# Designing a minibinder against an ABM domain-containing protein

Target, an ABM domain-containing protein: MIGVITHHWAKPDLVGEARTLLDGNGEAQSRHSGFLSRQTLISRSDPTKITTLVVWESNEIYDGWRASPERERAMSGADELWSRPAESERFDMVD

Starting minibinder: QIIEADKDLEPYLPDLVLKAELRFDISKGLSEEEIEEQGRKIAKAAGKLLKHELRQEGLENLTIFFSWKKEGDKIIITYYVFKEEKAEEILR

Predicted starting complex, target first:
């Protein structure tokens, strides 16, 4: 199992659009074989910061998702939403 | 720490830091025991991610309890987050 934590910062006037796009991406993830769970957090100190916590069965499955046409479609137009580059970290989940 | 709840947490809800829920599909062909094992593994993994992120947001010294239930073809996991001191009281 692997975990992925990703931070996004939306442009202040595009927070609603950013949340909608990210939720749509989460829906697409949920249909991908080997997706396990997704949580979305909104920062109290910075309302433009959107954080996702995602668990996948394996690195190979997550690599497959990242390269998938489904992800590309779900994230289409996302580059216009951000005030700064996203930050992502992948974790090996040990028992 | 991520701990499976072994009692009703309702009396402690006024002291809750936060509550979270997640759902996932049960893998096909698993026995009831294997489904429970899968549910606990995912609960601990997703709970560790949650705790890591809460710490990054300045929320430290937390204990996360979880409960799980089967609902059709899905597992539902509920997280109950408390300050460590309150969690020690709950666990006594």
């Amino acid at each position: 199992m692997i975990g992925v934590i990703t931070h996004h910062w939306a442009k202040p006037d595009l927070v609603g659009e950013a949340r909608t796009l990210l939720d749509g991406n989460g829906e697409a993830q949920s249909r991908h074989s080997g997706f396990l769970s997704r949580q979305t957090l909104i920062s109290r100190s910075d309302p433009t910061k959107i954080t996702t916590l995602v668990v996948w069965e394996s690195n190979e499955i997550y690599d497959g998702w990242r390269a998938s046409p489904e992800r590309e479609r779900a994230m289409s137009g996302a580059d216009e939403l951000w005030s700064r580059p996203a930050e992502s970290e992948r974790f090996d989940m040990v028992d | 720490q991520i701990i499976e709840a072994d009692k009703d947490l309702e009396p402690y809800l006024p002291d809750l830091v936060l509550k979270a829920e997640l759902r996932f599909d049960i893998s096909k062909g698993l026995s009831e025991e294997e489904i429970e094992e899968q549910g606990r593994k995912i609960a601990k993994a997703a709970g560790k991610l949650l705790k890591h992120e809460l710490r990054q947001e300045g929320l430290e010294n937390l204990t996360i309890f979880f409960s799980w239930k089967k609902e059709g073809d899905k597992i539902i996991i509920t997280y109950y987050v408390f300050k460590e001191e309150k969690a020690e009281e709950i666990l006594r």

All structures and binding effects described here come from computational prediction rather than experiment.

## The binder's first helix

The first design changes the binder's lysine 48 to tyrosine, leucine 50 to tyrosine and glutamate 57 to threonine, and predicted affinity falls. In the starting binder, Lys48 touches the target's Met93 and hydrogen-bonds to its Val94 backbone, Leu50 rests on its Leu41 and Leu53, and Glu57 forms a salt bridge with its Lys49. The variant has no reliable pose, and no single replacement can be blamed. The starting binder remains the current lead.

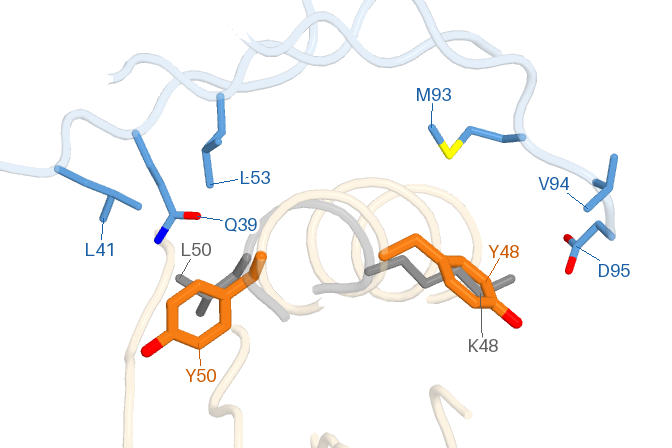
Leucine 50 and lysine 48 to tyrosine near the target's Leu41, Leu53 and Met93, with old side chains gray, new ones orange and target residues blue. In every panel, a dashed line is a polar contact in that particular model; only those that persist from model to model count as bonds in the text.

Changing glutamate 53 to phenylalanine leaves predicted affinity about level. The ring keeps the glutamate's contacts with the target's Leu41, Thr51 and Leu53 and adds His7. It seems well suited to this largely nonpolar patch, but the binder's Lys48 and Leu49 lose the target's Met93, which may offset any gain. The lead stays.

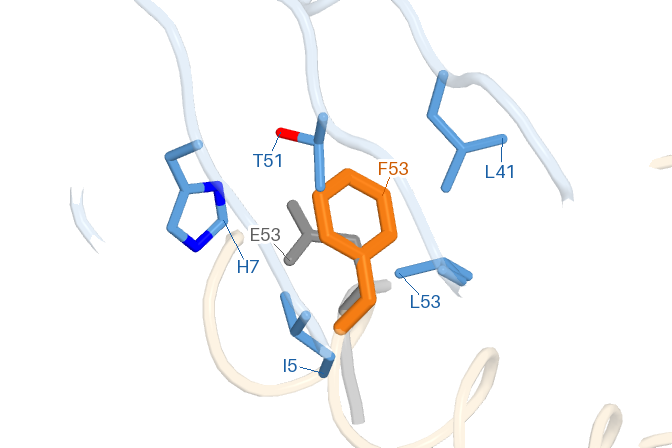
Glutamate 53 to phenylalanine beside the target's His7, Leu41, Thr51 and Leu53.

With lysine 41 changed to tryptophan, predicted affinity falls sharply. The lysine lies against the target's Met1, and the variant cannot be placed with confidence. A broad, rigid ring may not fit where a flexible chain does.

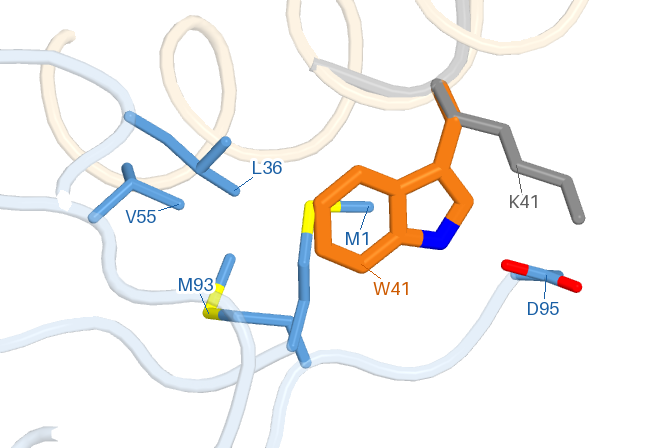
Lysine 41 to tryptophan, laid onto the earlier pose, near the target's Met1, Leu36 and Met93.

The next design takes phenylalanine 24 to methionine, alanine 46 to lysine and leucine 49 to isoleucine, and predicted affinity falls a long way. In the lead, loop residue Phe24 and helix residue Ala46 only graze the target, while Leu49 sits among its Gly3, Ile5, Leu53 and Met93. Disturbing that well-packed leucine is a plausible cause, but the variant has no dependable pose and the replacements cannot be separated.

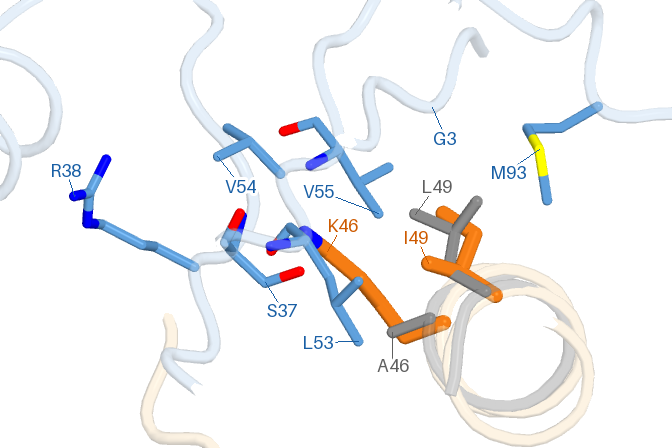
Leucine 49 to isoleucine and alanine 46 to lysine, laid onto the earlier pose, near the target's Gly3, Ser37, Leu53 and Met93.

Glutamate 57 to arginine leaves predicted affinity essentially unchanged. The salt bridge to the target's Lys49 gives way to a close approach of like charges, while the arginine gains a hydrogen bond to the target's Thr51. Either that bond compensates or the salt bridge contributes little. The lead keeps its glutamate.

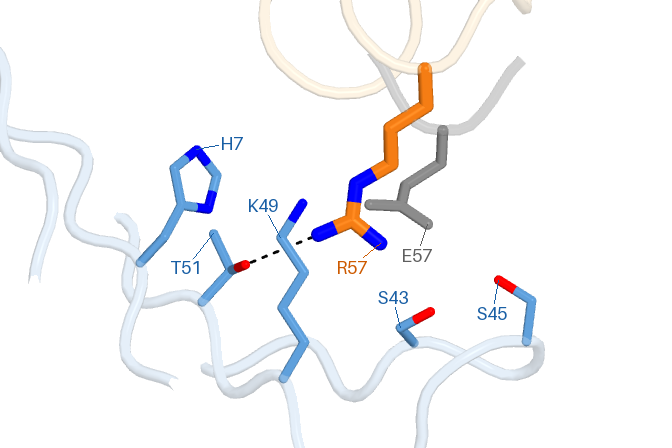
Glutamate 57 to arginine near the target's Lys49 and Thr51.

Predicted affinity falls when isoleucine 42 goes to leucine, alanine 46 to glycine and tyrosine 79 to isoleucine. Ile42 originally rests on the target's Leu36, while Ala46 and Tyr79, the latter on the binder's fourth strand, brush its Gln39. Glycine tends to destabilize helices, but without a trustworthy pose the cause stays open.

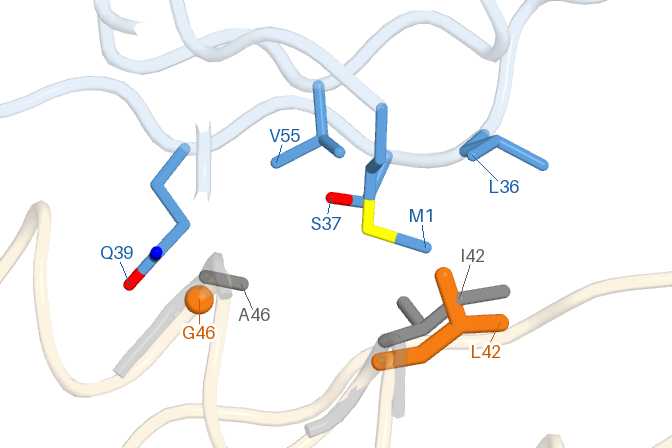
Isoleucine 42 to leucine and alanine 46 to glycine near the target's Leu36, Ser37 and Gln39.

Leucine 49 to valine, on its own, makes predicted affinity fall steeply. No convincing pose remains to replace the leucine's packing against the target's Gly3, Ile5, Leu53 and Met93. A glycine leaves room on a strand's surface, and valine is probably too short to fill it. Like the isoleucine tried earlier, it also branches next to the backbone, which suits a helix less well.

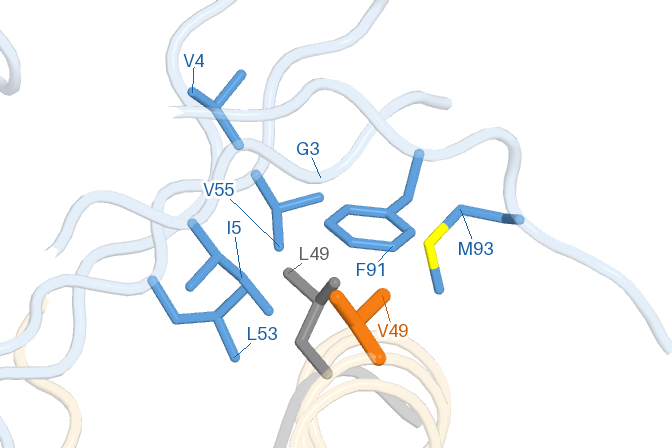
Leucine 49 to valine among the target's Gly3, Ile5, Leu53 and Met93.

Isoleucine 42 to leucine, now alone, brings a large fall in predicted affinity. The isoleucine leans on the target's Leu36, whereas the leucine variant finds no reliable pose. The two side chains are isomers, so shape seems to matter here beyond simple hydrophobicity.

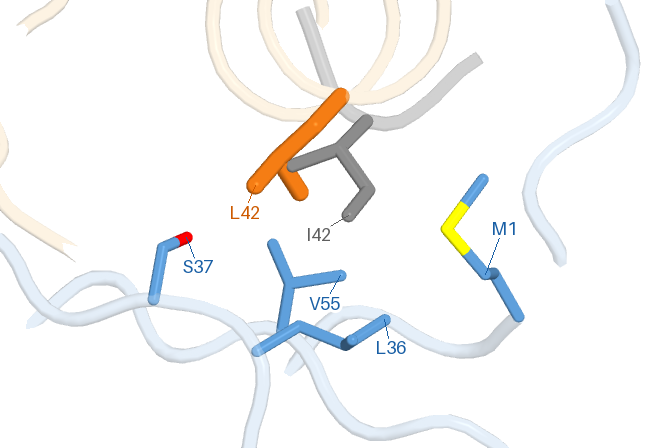
Isoleucine 42 to leucine near the target's Met1 and Leu36.

Another design combines alanine 45 to glutamate, histidine 52 to methionine and glutamate 53 to lysine, and predicted affinity falls heavily. In the lead, Ala45 skims the target's Met1, Val55 and Met93, His52 lies on its Ile5 and Phe91, and Glu53 meets its Leu41, Thr51 and Leu53. A charge facing the nonpolar residues around position 45 could be costly, though this is only an inference, since the variant's placement is uncertain and all three changed together.

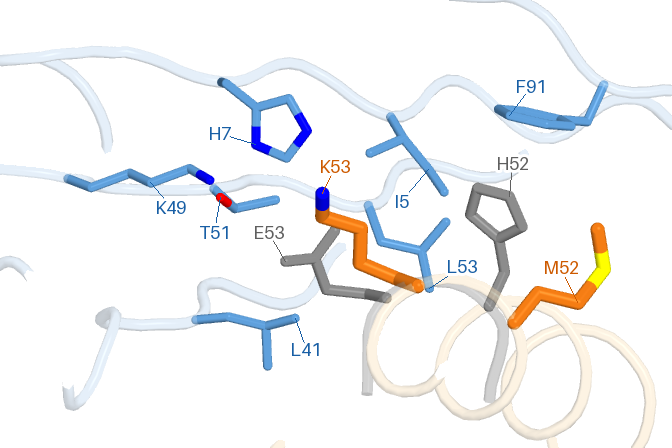
Glutamate 53 to lysine and histidine 52 to methionine near the target's Ile5, Leu41, Lys49 and Phe91.

## The surface around the target's Leu36 and Gln39

On the binder's second strand, leucine 22 becomes alanine, and predicted affinity rises. Leucine touches the target's Ser37 and Gln39, and alanine keeps only Gln39. However, the binder's Phe24 now packs against the target's Leu36, and its Tyr79 against Gln39. Removing bulk over a polar stretch probably lets nearby residues settle closer. This design becomes the current lead.

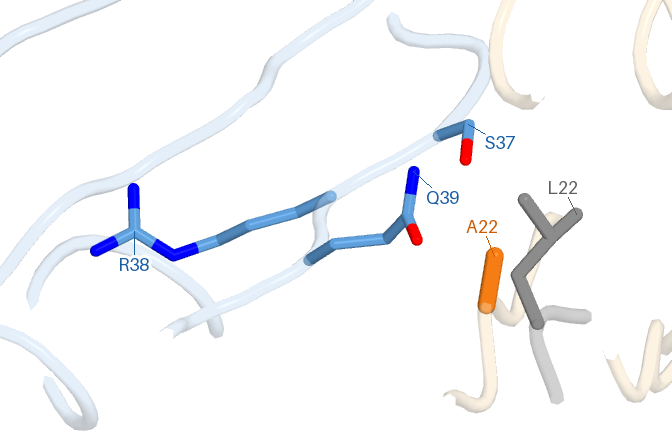
Leucine 22 to alanine beside the target's Ser37, Arg38 and Gln39.

Predicted affinity falls sharply with alanine 46 to phenylalanine. In the lead, the backbone of Ala46 hydrogen-bonds to the target's Gln39, so the helix runs close to the target here. The variant gives no credible pose, perhaps because a rigid ring cannot fit in that space.

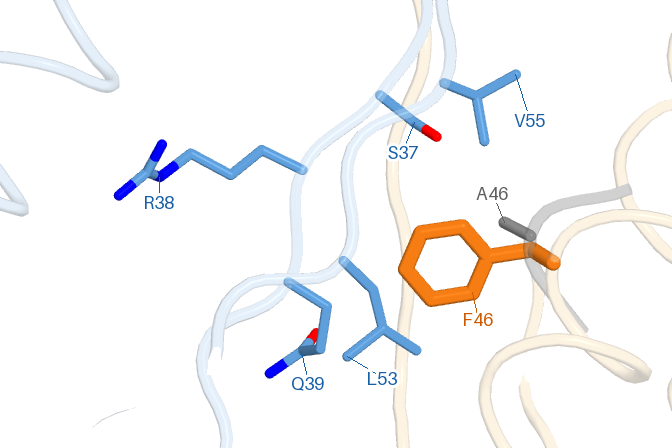
Alanine 46 to phenylalanine near the target's Ser37, Gln39, Leu53 and Val55.

Serine 27 to asparagine, isoleucine 42 to leucine and alanine 45 to lysine together produce a steep fall in predicted affinity. The binder's Ser27, in a loop, has no steady contact to lose, and the variant cannot be placed reliably. Leu42 may be explanation enough, given its earlier result, although Lys45 would also bring a charge toward the target's Met1, Val55 and Met93.

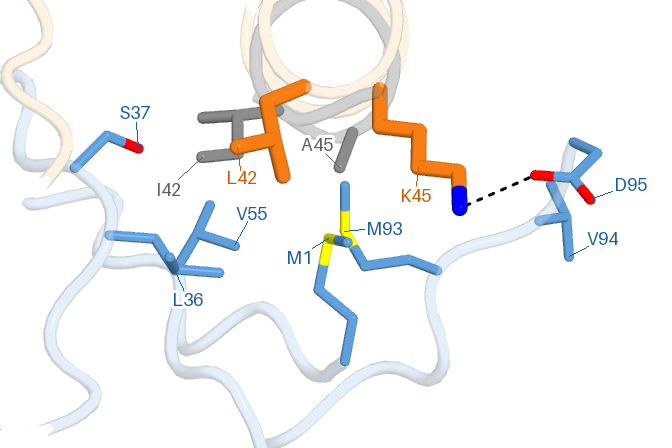
Alanine 45 to lysine and isoleucine 42 to leucine near the target's Met1, Leu36, Val55 and Met93.

## The target's Leu41 and the neighboring sheet

With glutamate 21 to glutamine, leucine 50 to valine and glutamate 57 to leucine, predicted affinity falls. Position 21 still only brushes the target's Arg38 and Gln39. Val50 keeps the target's Leu53 but no longer reaches its Leu41, and Leu57 gives up the salt bridge without finding another partner. The binder's Ala46 also loses its hydrogen bond to Gln39. These losses may add up, but their shares are unknown.

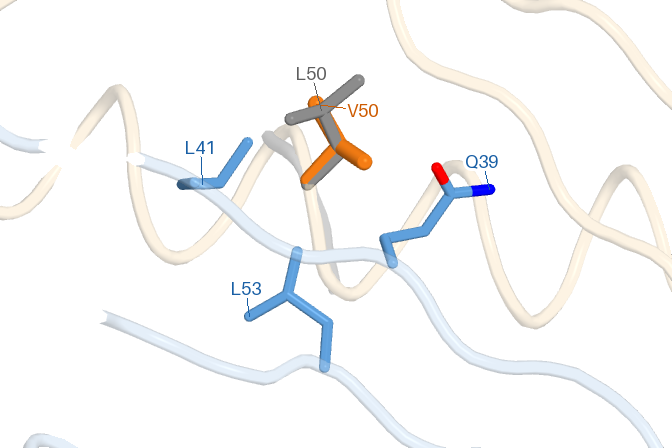
Leucine 50 to valine near the target's Gln39, Leu41 and Leu53.

The next design takes alanine 20 to threonine, alanine 45 to isoleucine and glutamate 53 to phenylalanine, and predicted affinity rises. Ile45 packs against the target's Met1 and Val55, which alanine only skimmed. Phe53 adds the target's Ile5 and His7 to the glutamate's contacts. Thr20 lightly touches the target's Gln39, Thr40 and Leu41, and the binder's Leu18 gains Leu41 as well.

Better nonpolar coverage plausibly outweighs the losses, which include the Glu57 salt bridge and the contact of the binder's Leu50 with the target's Leu41. This result alone credits no single replacement, and all three pass into the new lead.

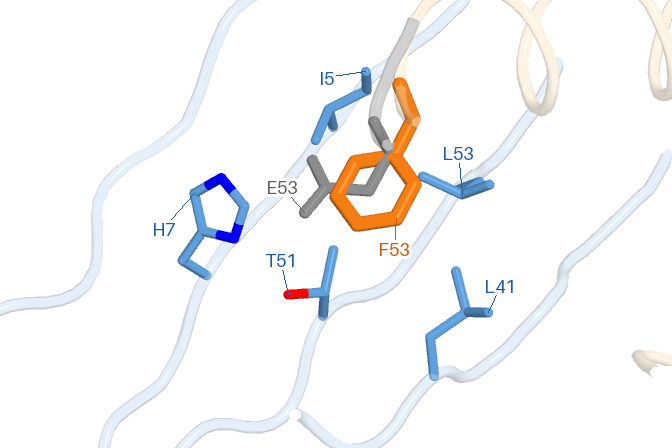
Glutamate 53 to phenylalanine among the target's Ile5, His7, Leu41, Thr51 and Leu53.

## The binder's second strand and position 46

Predicted affinity falls for threonine 20 to alanine, tyrosine 79 to phenylalanine and lysine 83 to threonine. Ala20 loses the light touch on the target's Thr40, Phe79 meets its Gln39 as tyrosine did, and position 83 makes no lasting contact either way. Such small differences do little to explain the result.

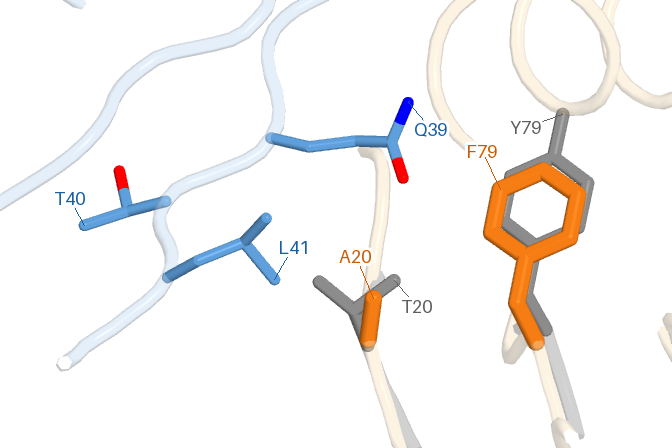
Threonine 20 to alanine and tyrosine 79 to phenylalanine near the target's Gln39, Thr40 and Leu41.

Threonine 20 to alanine by itself also makes predicted affinity fall. The contact with the target's Thr40 goes, and the binder's Leu18 leaves the target's Leu41, although its Phe24 gains Ser37. Threonine therefore matters despite touching so lightly, perhaps because it favors strand conformations and helps position its neighbors. This reversal could also account for the previous result.

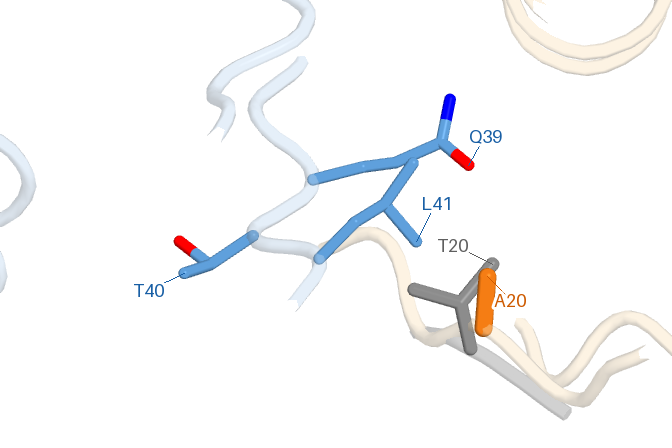
Threonine 20 to alanine beside the target's Gln39, Thr40 and Leu41.

Changing alanine 46 to glutamine, predicted affinity falls. Where alanine offered a backbone hydrogen bond to the target's Gln39, glutamine bonds to its Ser37, Gln39 and the backbone of Leu53. The binder's Arg23 also gains a backbone bond with the target's Arg38, while its Leu18 loses Leu41. The contacts do not readily explain the fall, though buried polar groups must shed water, so extra hydrogen bonds need not pay off. The lead keeps Ala46.

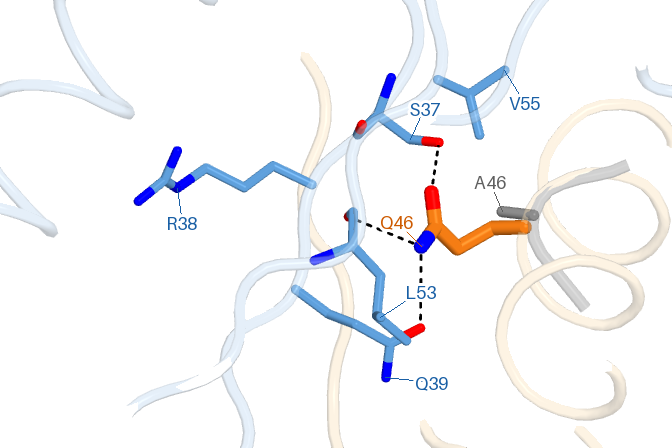
Alanine 46 to glutamine near the target's Ser37, Arg38, Gln39 and Leu53.

When lysine 19 to threonine and tyrosine 79 to phenylalanine accompany alanine 46 to glutamine, predicted affinity rises. Gln46 hydrogen-bonds to the target's Ser37 and Leu53 backbone and packs against its Ser37, Leu53 and Val55. Thr19 grazes the target's Gln39, which the lysine did not, while Phe79 and Ala22 withdraw from it. The binder's Thr20 now bonds to the target's Gln39 and Arg38 backbone, and the backbone of its Glu21 bonds to Ser37. Its Leu49 gives up the target's Ile5 and Met93.

The second strand appears to seat itself differently, with Thr20 taking over Gln39. Since Gln46 alone lowers predicted affinity, the gain depends on one or both of its companions. All three replacements are kept.

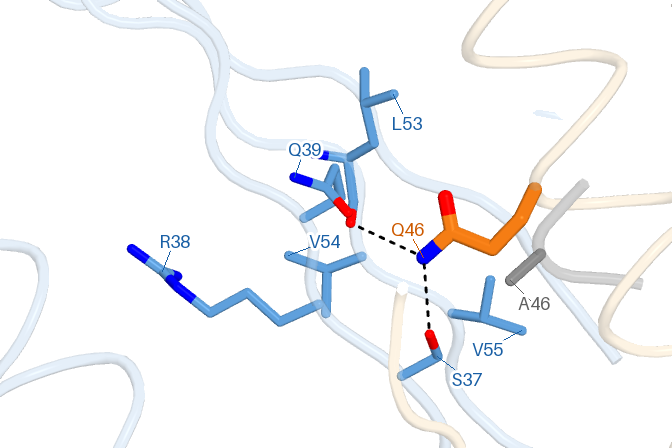
Alanine 46 to glutamine near the target's Ser37, Gln39, Leu53 and Val55.

## What the target wants from a binder

This last design is the best overall, with a confidently modelled interface and predicted affinity far above the start. It carries Thr19, Thr20, Ala22, Ile45, Gln46, Phe53 and Phe79.

Final minibinder: QIIEADKDLEPYLPDLVLTTEARFDISKGLSEEEIEEQGRKIAKIQGKLLKHFLRQEGLENLTIFFSWKKEGDKIIITFYVFKEEKAEEILR

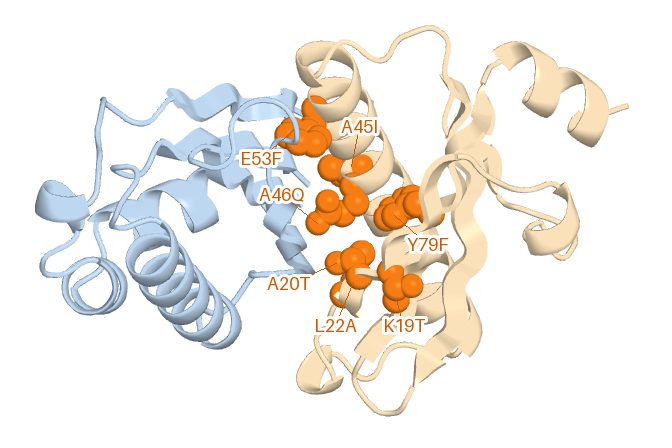
The whole final complex, with the target pale blue, the binder pale orange and side chains that differ from the start as orange spheres.

The predictions favor a helix that lays well-fitted nonpolar side chains across the target's sheet. The binder's Ile42 covers the target's Met1 and Leu36, Ile45 its Met1, Val55 and Met93, and Leu49 its Gly3, Leu53 and Phe91. The binder's Lys41 also leans on Met1, His52 lies over Ile5 and Phe91, and Phe53 meets Leu41 and Thr51. Isoleucine at 42 and leucine at 49 are especially worth keeping, whereas phenylalanine at 53 is neutral alone.

Along the target's Leu36 to Gln39, the predictions favor close approach and hydrogen bonding, with threonine at binder position 20, a small residue at 22 and backbone bonds from 21 and 23. Glutamine at 46 is favored only in combination, here with Thr19 and Phe79. The binder's Glu57 again pairs with the target's Lys49 in the final model, but that charge match appears optional.

The predictions argue against tryptophan at 41, leucine at 42, phenylalanine at 46 and valine at 49. Charges at 45 and replacements for Leu50 also look unpromising, although they were tried only alongside other changes.